# Edits to a minibinder against Hypoxic response protein 1

The target is Hypoxic response protein 1 from Planctomycetia.

Target sequence, possibly a single domain: MKKNESVTKIMSANPVSIGQNEPVSAARKLLDEKGIHHLPITDGDQLVGILTSNDFLRVSFGEFGNQDARSLDAILDHTYKLADLMNADPVSIGSHDTVRDAATILANHNFHSVPVVDGARLVGIVTSSDLIQYLLDQY

Starting binder sequence: DDDDDDDDKELLKLLYKIAKNIEDELIEYEILAEKNGDSSPEMVKKVKEYYDEYDKLYKILKKLIKKIQ

In silico complex, binder last:
């Protein structure tokens, strides 16, 4: 029954996230400094999007080459809002959903972490690493 | 107790798909960095760190697959 446990057994509670009205450069810094590749975007406590390291690289493609980091951040903040870069329809799971549900979503979507919500409120995140390590410890 | 062998076979399929999805994202990350012309020491380090993350995860995944089989 290892796969039927609640995702709350494996999730990272209180995940690193950023408010939708924060500067784009703040999101870039969180991705870099926290060593994460997927960042939930919130409106208050509600999940409204997901932003990835690849999303930043796509908008940086060729347009801002040879800029130092401070100049690039200024250009990004002048040019974009988080809503311009993020996936605004992120797949999520409920806090009562199972490890199996998380595995199914991670396997069948282009999303390598899954936000956990209670209603619309962001309460956690499940990464592929969390899932695989949990399952390894059960077997 | 492995009384759910069909469930374990489905789990193995999901795990292989998860590994492929992570690998695909990492490959895209590297391609995007190259297309930006960003060969700075900082970017080279970030790409290497991402590959090291994937390598560690893949080793754990192989252990899990072996235990399920």
């Amino acid at each position: 029954m290892k796969k039927n446990e609640s995702v709350t057994k494996i999730m990272s509670a209180n995940p690193v996230s950023i408010g939708q009205n924060e500067p784009v450069s703040a999101a870039r810094k969180l991705l870099d400094e926290k060593g994460i590749h997927h960042l939930p975007i919130t409106d208050g406590d509600q999940l409204v999007g997901i932003l990835t390291s690849n999303d930043f690289l796509r908008v940086s493609f060729g347009e801002f080459g040879n800029q130092d980091a401070r100049s690039l951040d200024a250009i990004l903040d002048h040019t974009y809002k988080l809503a311009d870069l993020m996936n605004a329809d992120p797949v999520s799971i409920g806090s009562h959903d199972t490890v199996r549900d998380a595995a199914t979503i991670l396997a069948n979507h282009n999303f390598h972490s899954v936000p956990v919500v209670d209603g619309a409120r962001l309460v956690g995140i499940v990464t592929s690493s969390d899932l695989i390590q949990y399952l390894l410890d059960q077997y | 107790d492995d009384d759910d062998d069909d469930d374990d076979k489905e789990l193995l399929k999901l795990l292989y798909k998860i590994a492929k999805n992570i690998e695909d994202e990492l490959i895209e990350y590297e391609i995007l960095a190259e297309k930006n012309g960003d060969s700075s020491p900082e970017m080279v380090k970030k790409v290497k760190e991402y590959y090291d993350e994937y390598d560690k995860l893949y080793k754990i995944l192989k252990k899990l697959i072996k235990k399920i089989q």

Every statement about binding rests on a prediction of the interface, so structures and outcomes alike are computed rather than measured.

## 1. Y29H/K35L/E53R

With Y29H/K35L/E53R introduced into the starting design, the first template, predicted affinity falls sharply. In the template, binder Y29 lies against target S53, N54 and L57, binder K35 rests on target F61, and binder E53 hydrogen-bonds to target H37. The mutant cannot be placed reliably on the target. A smaller ring at 29 or the charge reversal at 53 could be responsible, but no edit is isolated. The template is kept.

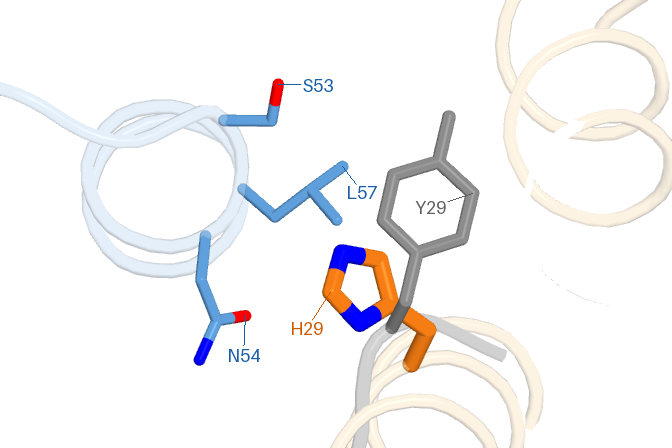
Binder edit Y29H beside target S53, N54 and L57, with the old side chain gray, the new one orange and target residues blue. Only one of the repeated predictions is pictured each time, with dashes for its possible hydrogen bonds; some don't hold up in repeat predictions, and the text doesn't count them.

## 2. E28T/M43Y/L61W

Put simply, E28T/M43Y/L61W is predicted to make the binder stick far less tightly. Binder E28 gives up a hydrogen bond to target N54 and a salt bridge with target R58, which neutral threonine cannot form. Binder W61 loses the leucine's contact with target I132, and binder Y43 finds no lasting partner. The binder shifts, perhaps through both lost charge and added bulk, and the edits are dropped.

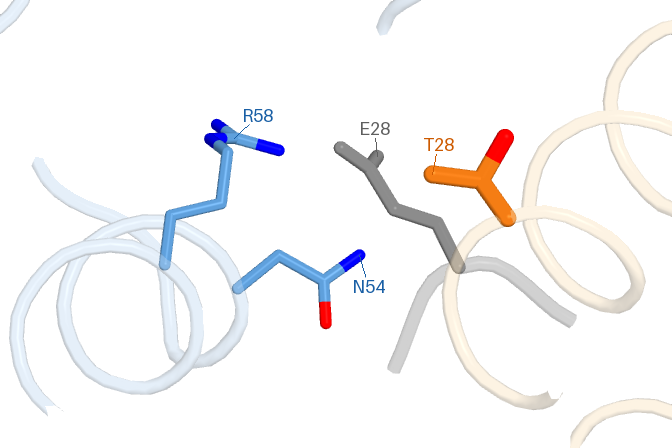
Binder edit E28T with target N54 and R58.

## 3. I18L/K46N/L64M

The computed change in binding for I18L/K46N/L64M is a decrease. In a shifted pose, binder residue 18 trades target A103 for L131, and binder N46 replaces a salt bridge to target D32 with a hydrogen bond. Binder M64 keeps target L135 and L136 but loses I132 and Y139. Thinner nonpolar packing there may contribute, and the template stays.

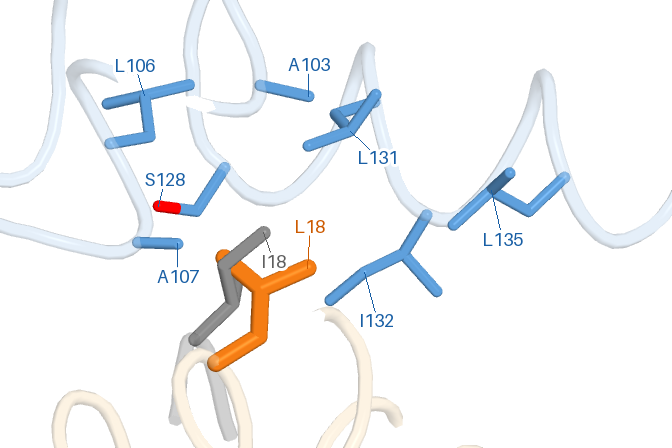
Binder edit I18L among target A103, L106, A107, S128, L131, I132 and L135.

## 4. E25N

With E25N introduced, the modelled affinity for the target falls. Binder E25 hydrogen-bonds to target H38, whereas the shorter, neutral asparagine bonds to target N54 and H112. Farther away, binder K63 and K67 lose packing against target L136 and Y139, respectively. The new bonds apparently do not make up for glutamate's reach or charge, and binder E25 is retained.

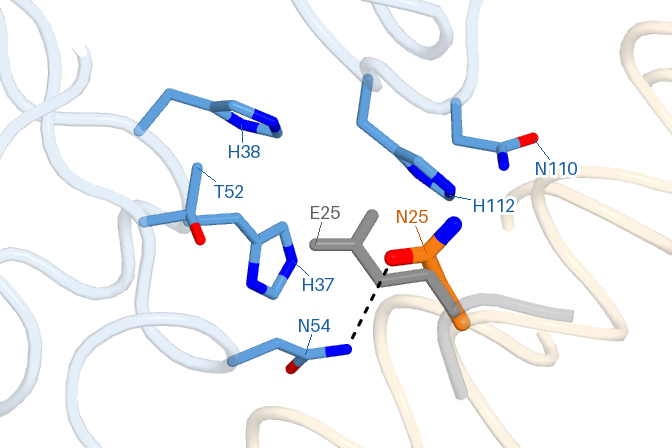
Binder edit E25N with target H37, H38, T52, N54, N110 and H112.

## 5. D4V/D7E/Y50A

In short, D4V/D7E/Y50A is expected to make the binder hold much less tightly. Binder E7 gains a salt bridge with target K3, while binder V4 makes no stable contact. Alanine at binder position 50 removes the ring that leans on target H37. The binder moves, and its E25 loses hydrogen bonds to target H38 and N54. The missing ring contact is a plausible but unproven cause, and none of the edits is kept.

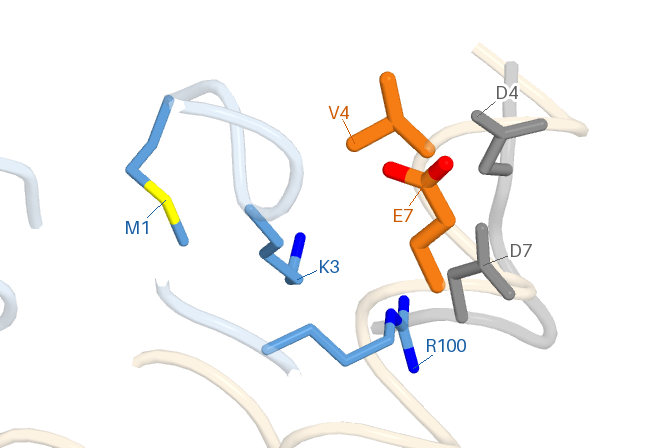
Binder edits D7E and D4V with target M1, K3 and R100.

## 6. L14H/K17R/I60F

For L14H/K17R/I60F, predicted binding shows essentially no change. Binder H14 and R17 preserve the earlier packing and add hydrogen bonds to target T104 and N108, respectively. Binder F60 keeps target L136 but leaves I132, and binder E25 and E28 lose hydrogen bonds. Gains and losses may cancel, and the template is unchanged.

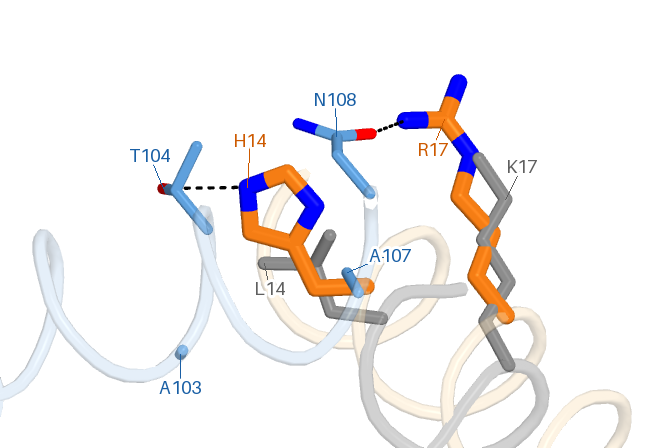
Binder edits L14H and K17R with target A103, T104, A107 and N108.

## 7. L32Q

With L32Q in place, predicted affinity drops steeply. Binder L32, on the first helix, nestles against target N54, L57 and R58, while the mutant yields no dependable bound structure. Glutamine is similar in size but polar, so this part of the target probably needs a nonpolar partner. The leucine stays.

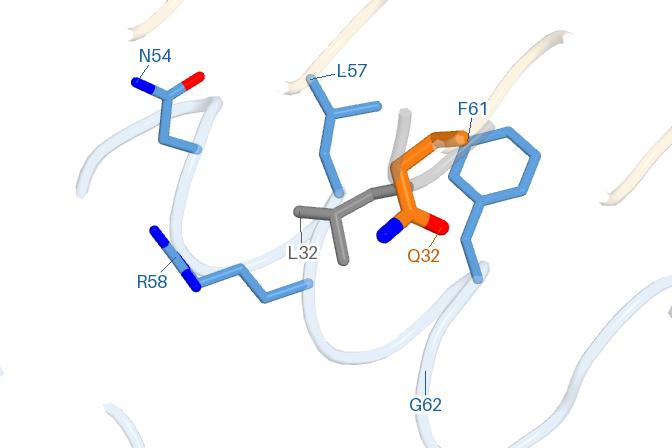
Binder edit L32Q with target N54, L57, R58, F61 and G62.

## 8. E28Q

Put simply, E28Q makes the modelled binder stick far less tightly. Glutamine has glutamate's shape without its charge, and both the salt bridge to target R58 and the hydrogen bond to target N54 disappear. The binder repositions, and its E25 lets go of target H38. This suggests that polar links from binder position 28 help hold the template's pose. The edit is discarded.

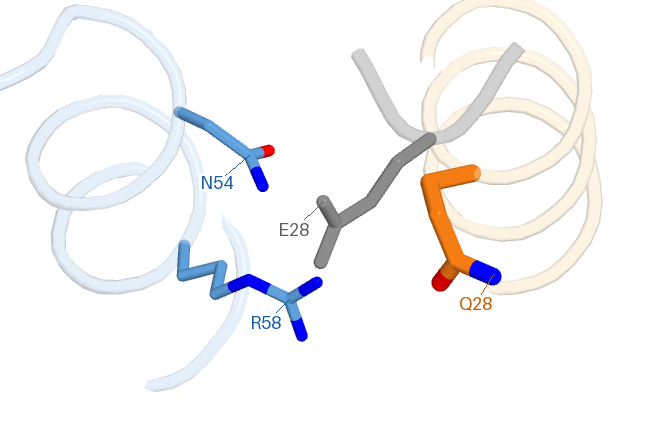
Binder edit E28Q with target N54 and R58.

## 9. I60R

The predicted change in binding for I60R is an increase. On the second helix, binder I60 touches target I132 and L136, whereas arginine lies along target Q133 and hydrogen-bonds to it. A long side chain with a polar tip may suit this edge of the nonpolar patch.

Contacts also rearrange elsewhere. Binder M43 meets target F61, and binder E25 and Y29 form new hydrogen bonds to target N54. Meanwhile binder E25 releases target H38, and binder E28 loses its bond to target N54. The I60R mutant becomes the template.

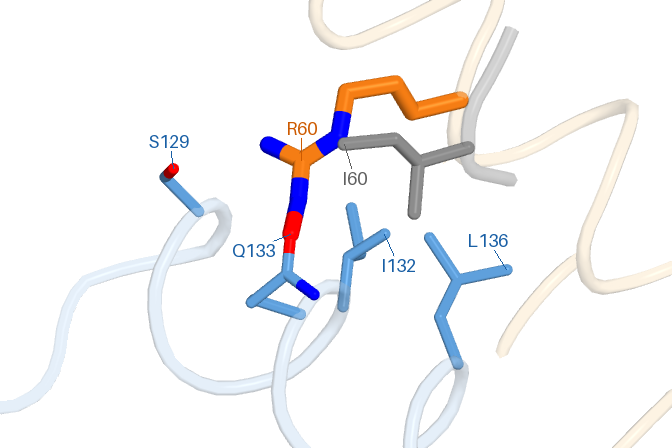
Binder edit I60R with target S129, I132, Q133 and L136.

## 10. I18L/E25R/L64A

With I18L/E25R/L64A added to the new template, computed affinity falls. Binder residue 18 moves from target L106 and A107 to S128 and I132. Binder R25 exchanges hydrogen bonds to target N54 and H112 for a bond to the target N110 backbone. Binder A64 reaches only target L136, losing I132, L135 and Y139. Both charge reversal and lost packing could matter, and the edits are set aside.

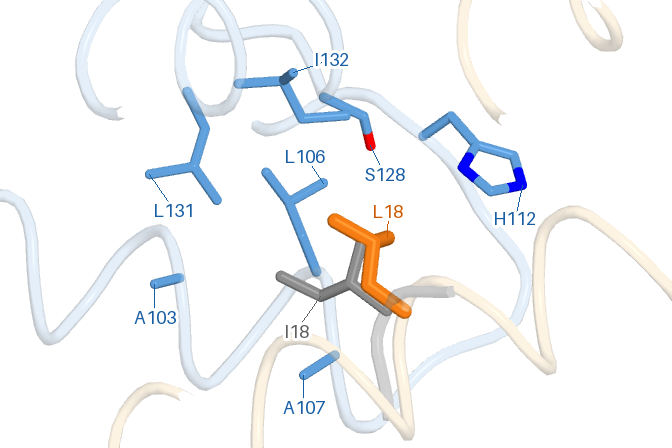
Binder edit I18L among target A103, L106, A107, H112, S128, L131 and I132.

## 11. K17Q/L32I/K67R

In plain terms, K17Q/L32I/K67R is predicted to loosen the binder's hold. Binder Q17 still touches target A107 but lacks the lysine's hydrogen bond to target N108. Binder I32 contacts target F61, as leucine does in this template, while binder R67 loses the lysine's grip on target Y139. The lost hydrogen bonds may explain the decline, though the edits cannot be separated. The template stands.

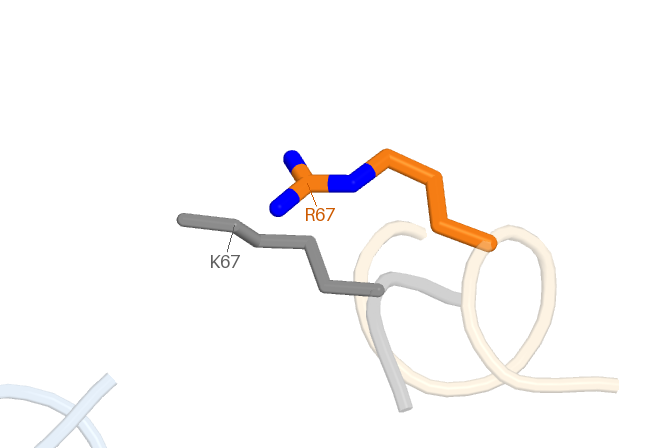
Binder edit K67R, with the old binder laid onto the new pose and no target residue near enough to draw.

## 12. M43L

For M43L, the computed change in binding is a large decrease. Binder M43, on the second helix, sits against target S60 and F61, but leucine contacts target L57 instead. As the pose changes, binder V47 leaves target F61 and binder Y50 leaves target S53. Methionine's longer, unbranched chain seems to provide a fit that hydrophobicity alone does not, and it is retained.

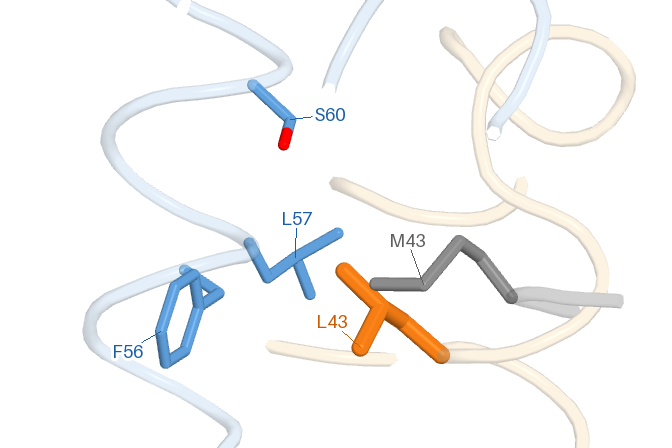
Binder edit M43L with target F56, L57 and S60, the old binder laid onto the new pose.

## 13. N21H/E28S/Y50D

With N21H/E28S/Y50D introduced, predicted affinity rises. Binder H21 keeps hydrogen bonds to the backbone of target A107 and H109, loses that to L106, and lays its ring against target A107, H109 and N110. Binder E28 has no stable contact in this template, whereas serine hydrogen-bonds to target N54 and R58. Binder D50 gives up tyrosine's packing against target S53 and L57 but hydrogen-bonds to target H37 and S53.

Better-matched polar contacts plausibly outweigh a lost salt bridge between binder K46 and target D32, although no single edit can be credited. All three join I60R in the template.

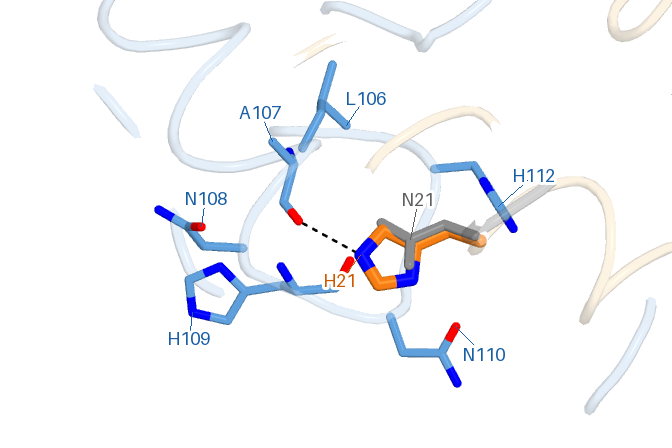
Binder edit N21H with target L106, A107, N108, H109, N110 and H112.

## 14. D8W

Put simply, D8W is expected to make the binder stick less tightly. Binder D8 both touches and hydrogen-bonds to target Y139, and tryptophan keeps the contact without the bond. Nearby, binder L11 loses target L135 and Y139, suggesting that the bulky ring disturbs its neighbor's packing. The aspartate stays.

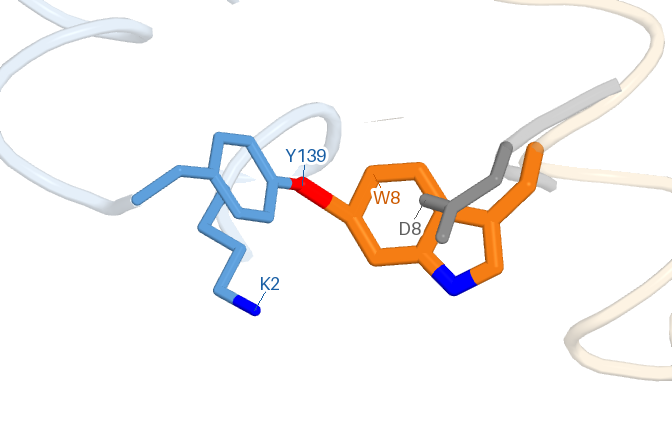
Binder edit D8W with target K2 and Y139.

## 15. L32M

The predicted change in binding for L32M is negligible. Binder L32 now rests against target R58, while methionine reaches target L57 and F61. One nonpolar side chain appears to substitute for another, unlike the polar glutamine of mutant 7. The template keeps leucine.

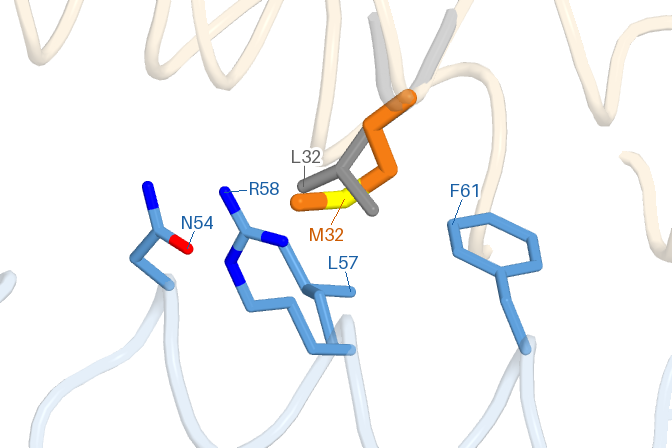
Binder edit L32M with target N54, L57, R58 and F61.

## 16. K67R

With K67R introduced alone, modelled affinity holds about steady. Like lysine, binder R67 touches target Y139 and hydrogen-bonds to its backbone. It adds similar contacts with target L136, perhaps offset by a lost salt bridge between binder D7 and target R100. Either long basic residue seems acceptable in this template, which differs from that of mutant 11. The edit is not carried forward.

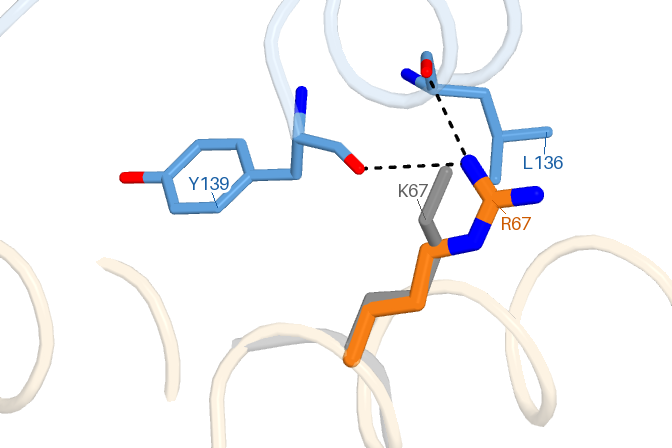
Binder edit K67R with target L136 and Y139.

## 17. E25L/V47H/Y54L

In short, E25L/V47H/Y54L is predicted to make the binder hold far less tightly. Binder L25 still touches target N54 but cannot reproduce glutamate's hydrogen bonds to target N54 and H112. Binder L54 loses the tyrosine's contacts with target H37 and H112, while binder H47 preserves valine's contacts with target L57 and F61. Losses around the target histidines are the likelier cause, and the template is kept.

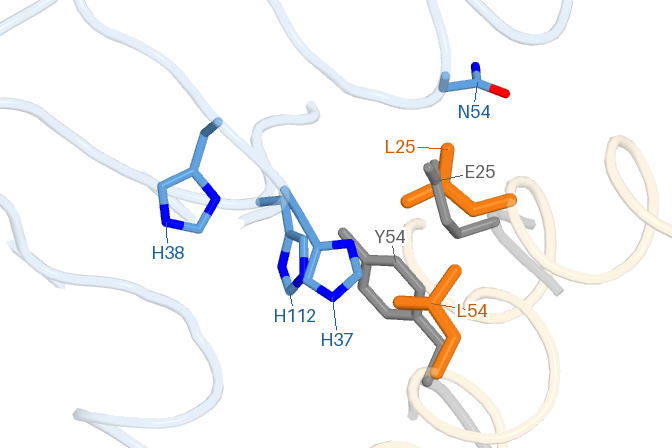
Binder edits E25L and Y54L with target H37, H38, N54 and H112.

## 18. S39F/R60S/L61P

For S39F/R60S/L61P, the computed change in binding is a steep decrease. In the template, binder loop residue S39 touches target F61 and hydrogen-bonds to the target G65 backbone, while binder R60 and L61 contact target L136 and I132, respectively. No trustworthy pose emerges for the mutant, so its contacts offer no explanation. Proline may disrupt the second helix, and phenylalanine may crowd the loop. The edits are dropped.

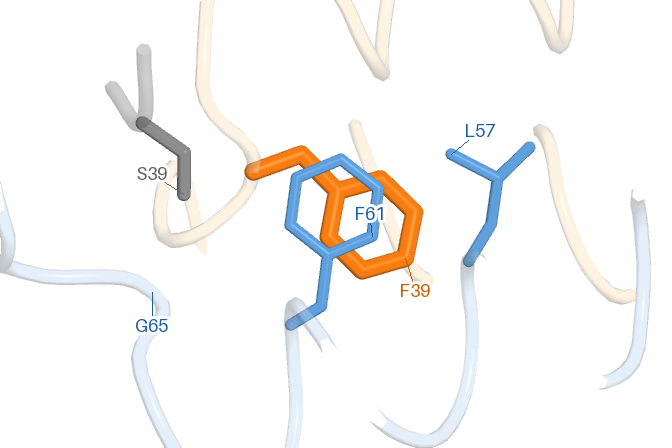
Binder edit S39F with target L57, F61 and G65, the mutant laid onto the template's pose.

## Final design and what the predictions favor

The best design is mutant 13, which carries N21H/E28S/Y50D/I60R and is predicted to bind far better than the starting design, with a confidently modelled interface.

Final binder sequence: DDDDDDDDKELLKLLYKIAKHIEDELISYEILAEKNGDSSPEMVKKVKEDYDEYDKLYKRLKKLIKKIQ

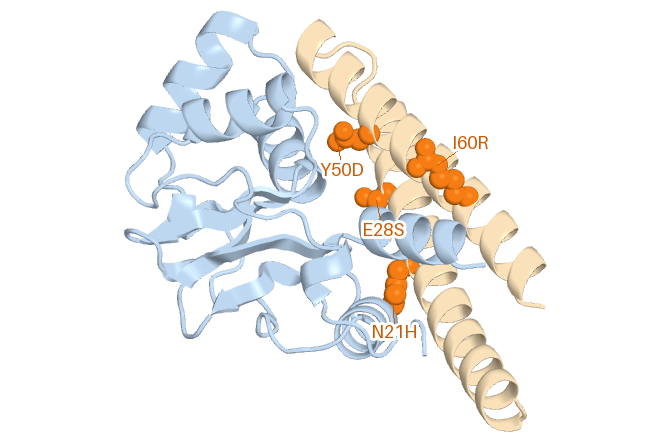
The whole final complex, with the target pale blue, the binder pale orange and side chains that differ from the start as orange spheres.

The predictions favor nonpolar binder side chains along both helices. Binder L14 and I18 cover the target helix around A107, and binder L11, L57, L61, L64 and I68 cover the stretch around target I132, L135 and Y139. Near target L57 to F61, the binder does best with methionine at 43 and leucine or methionine at 32.

Around target H37, N54 and H112, polar and aromatic partners are favored: binder E25 and Y54, plus H21, S28 and D50, which are supported only as a group. At the margins, the predictions prefer aspartate at binder position 8, lysine or arginine at 67, and arginine at 60, although in the final model that arginine contacts target L136 rather than Q133.

Binder edits to avoid are glutamine at 32, leucine at 43, asparagine at 25, tryptophan at 8, and replacements at 28 that sever its links to target N54 and R58. Trimming binder L64 or placing proline in a helix also looks unfavorable, though that evidence comes only from combined edits.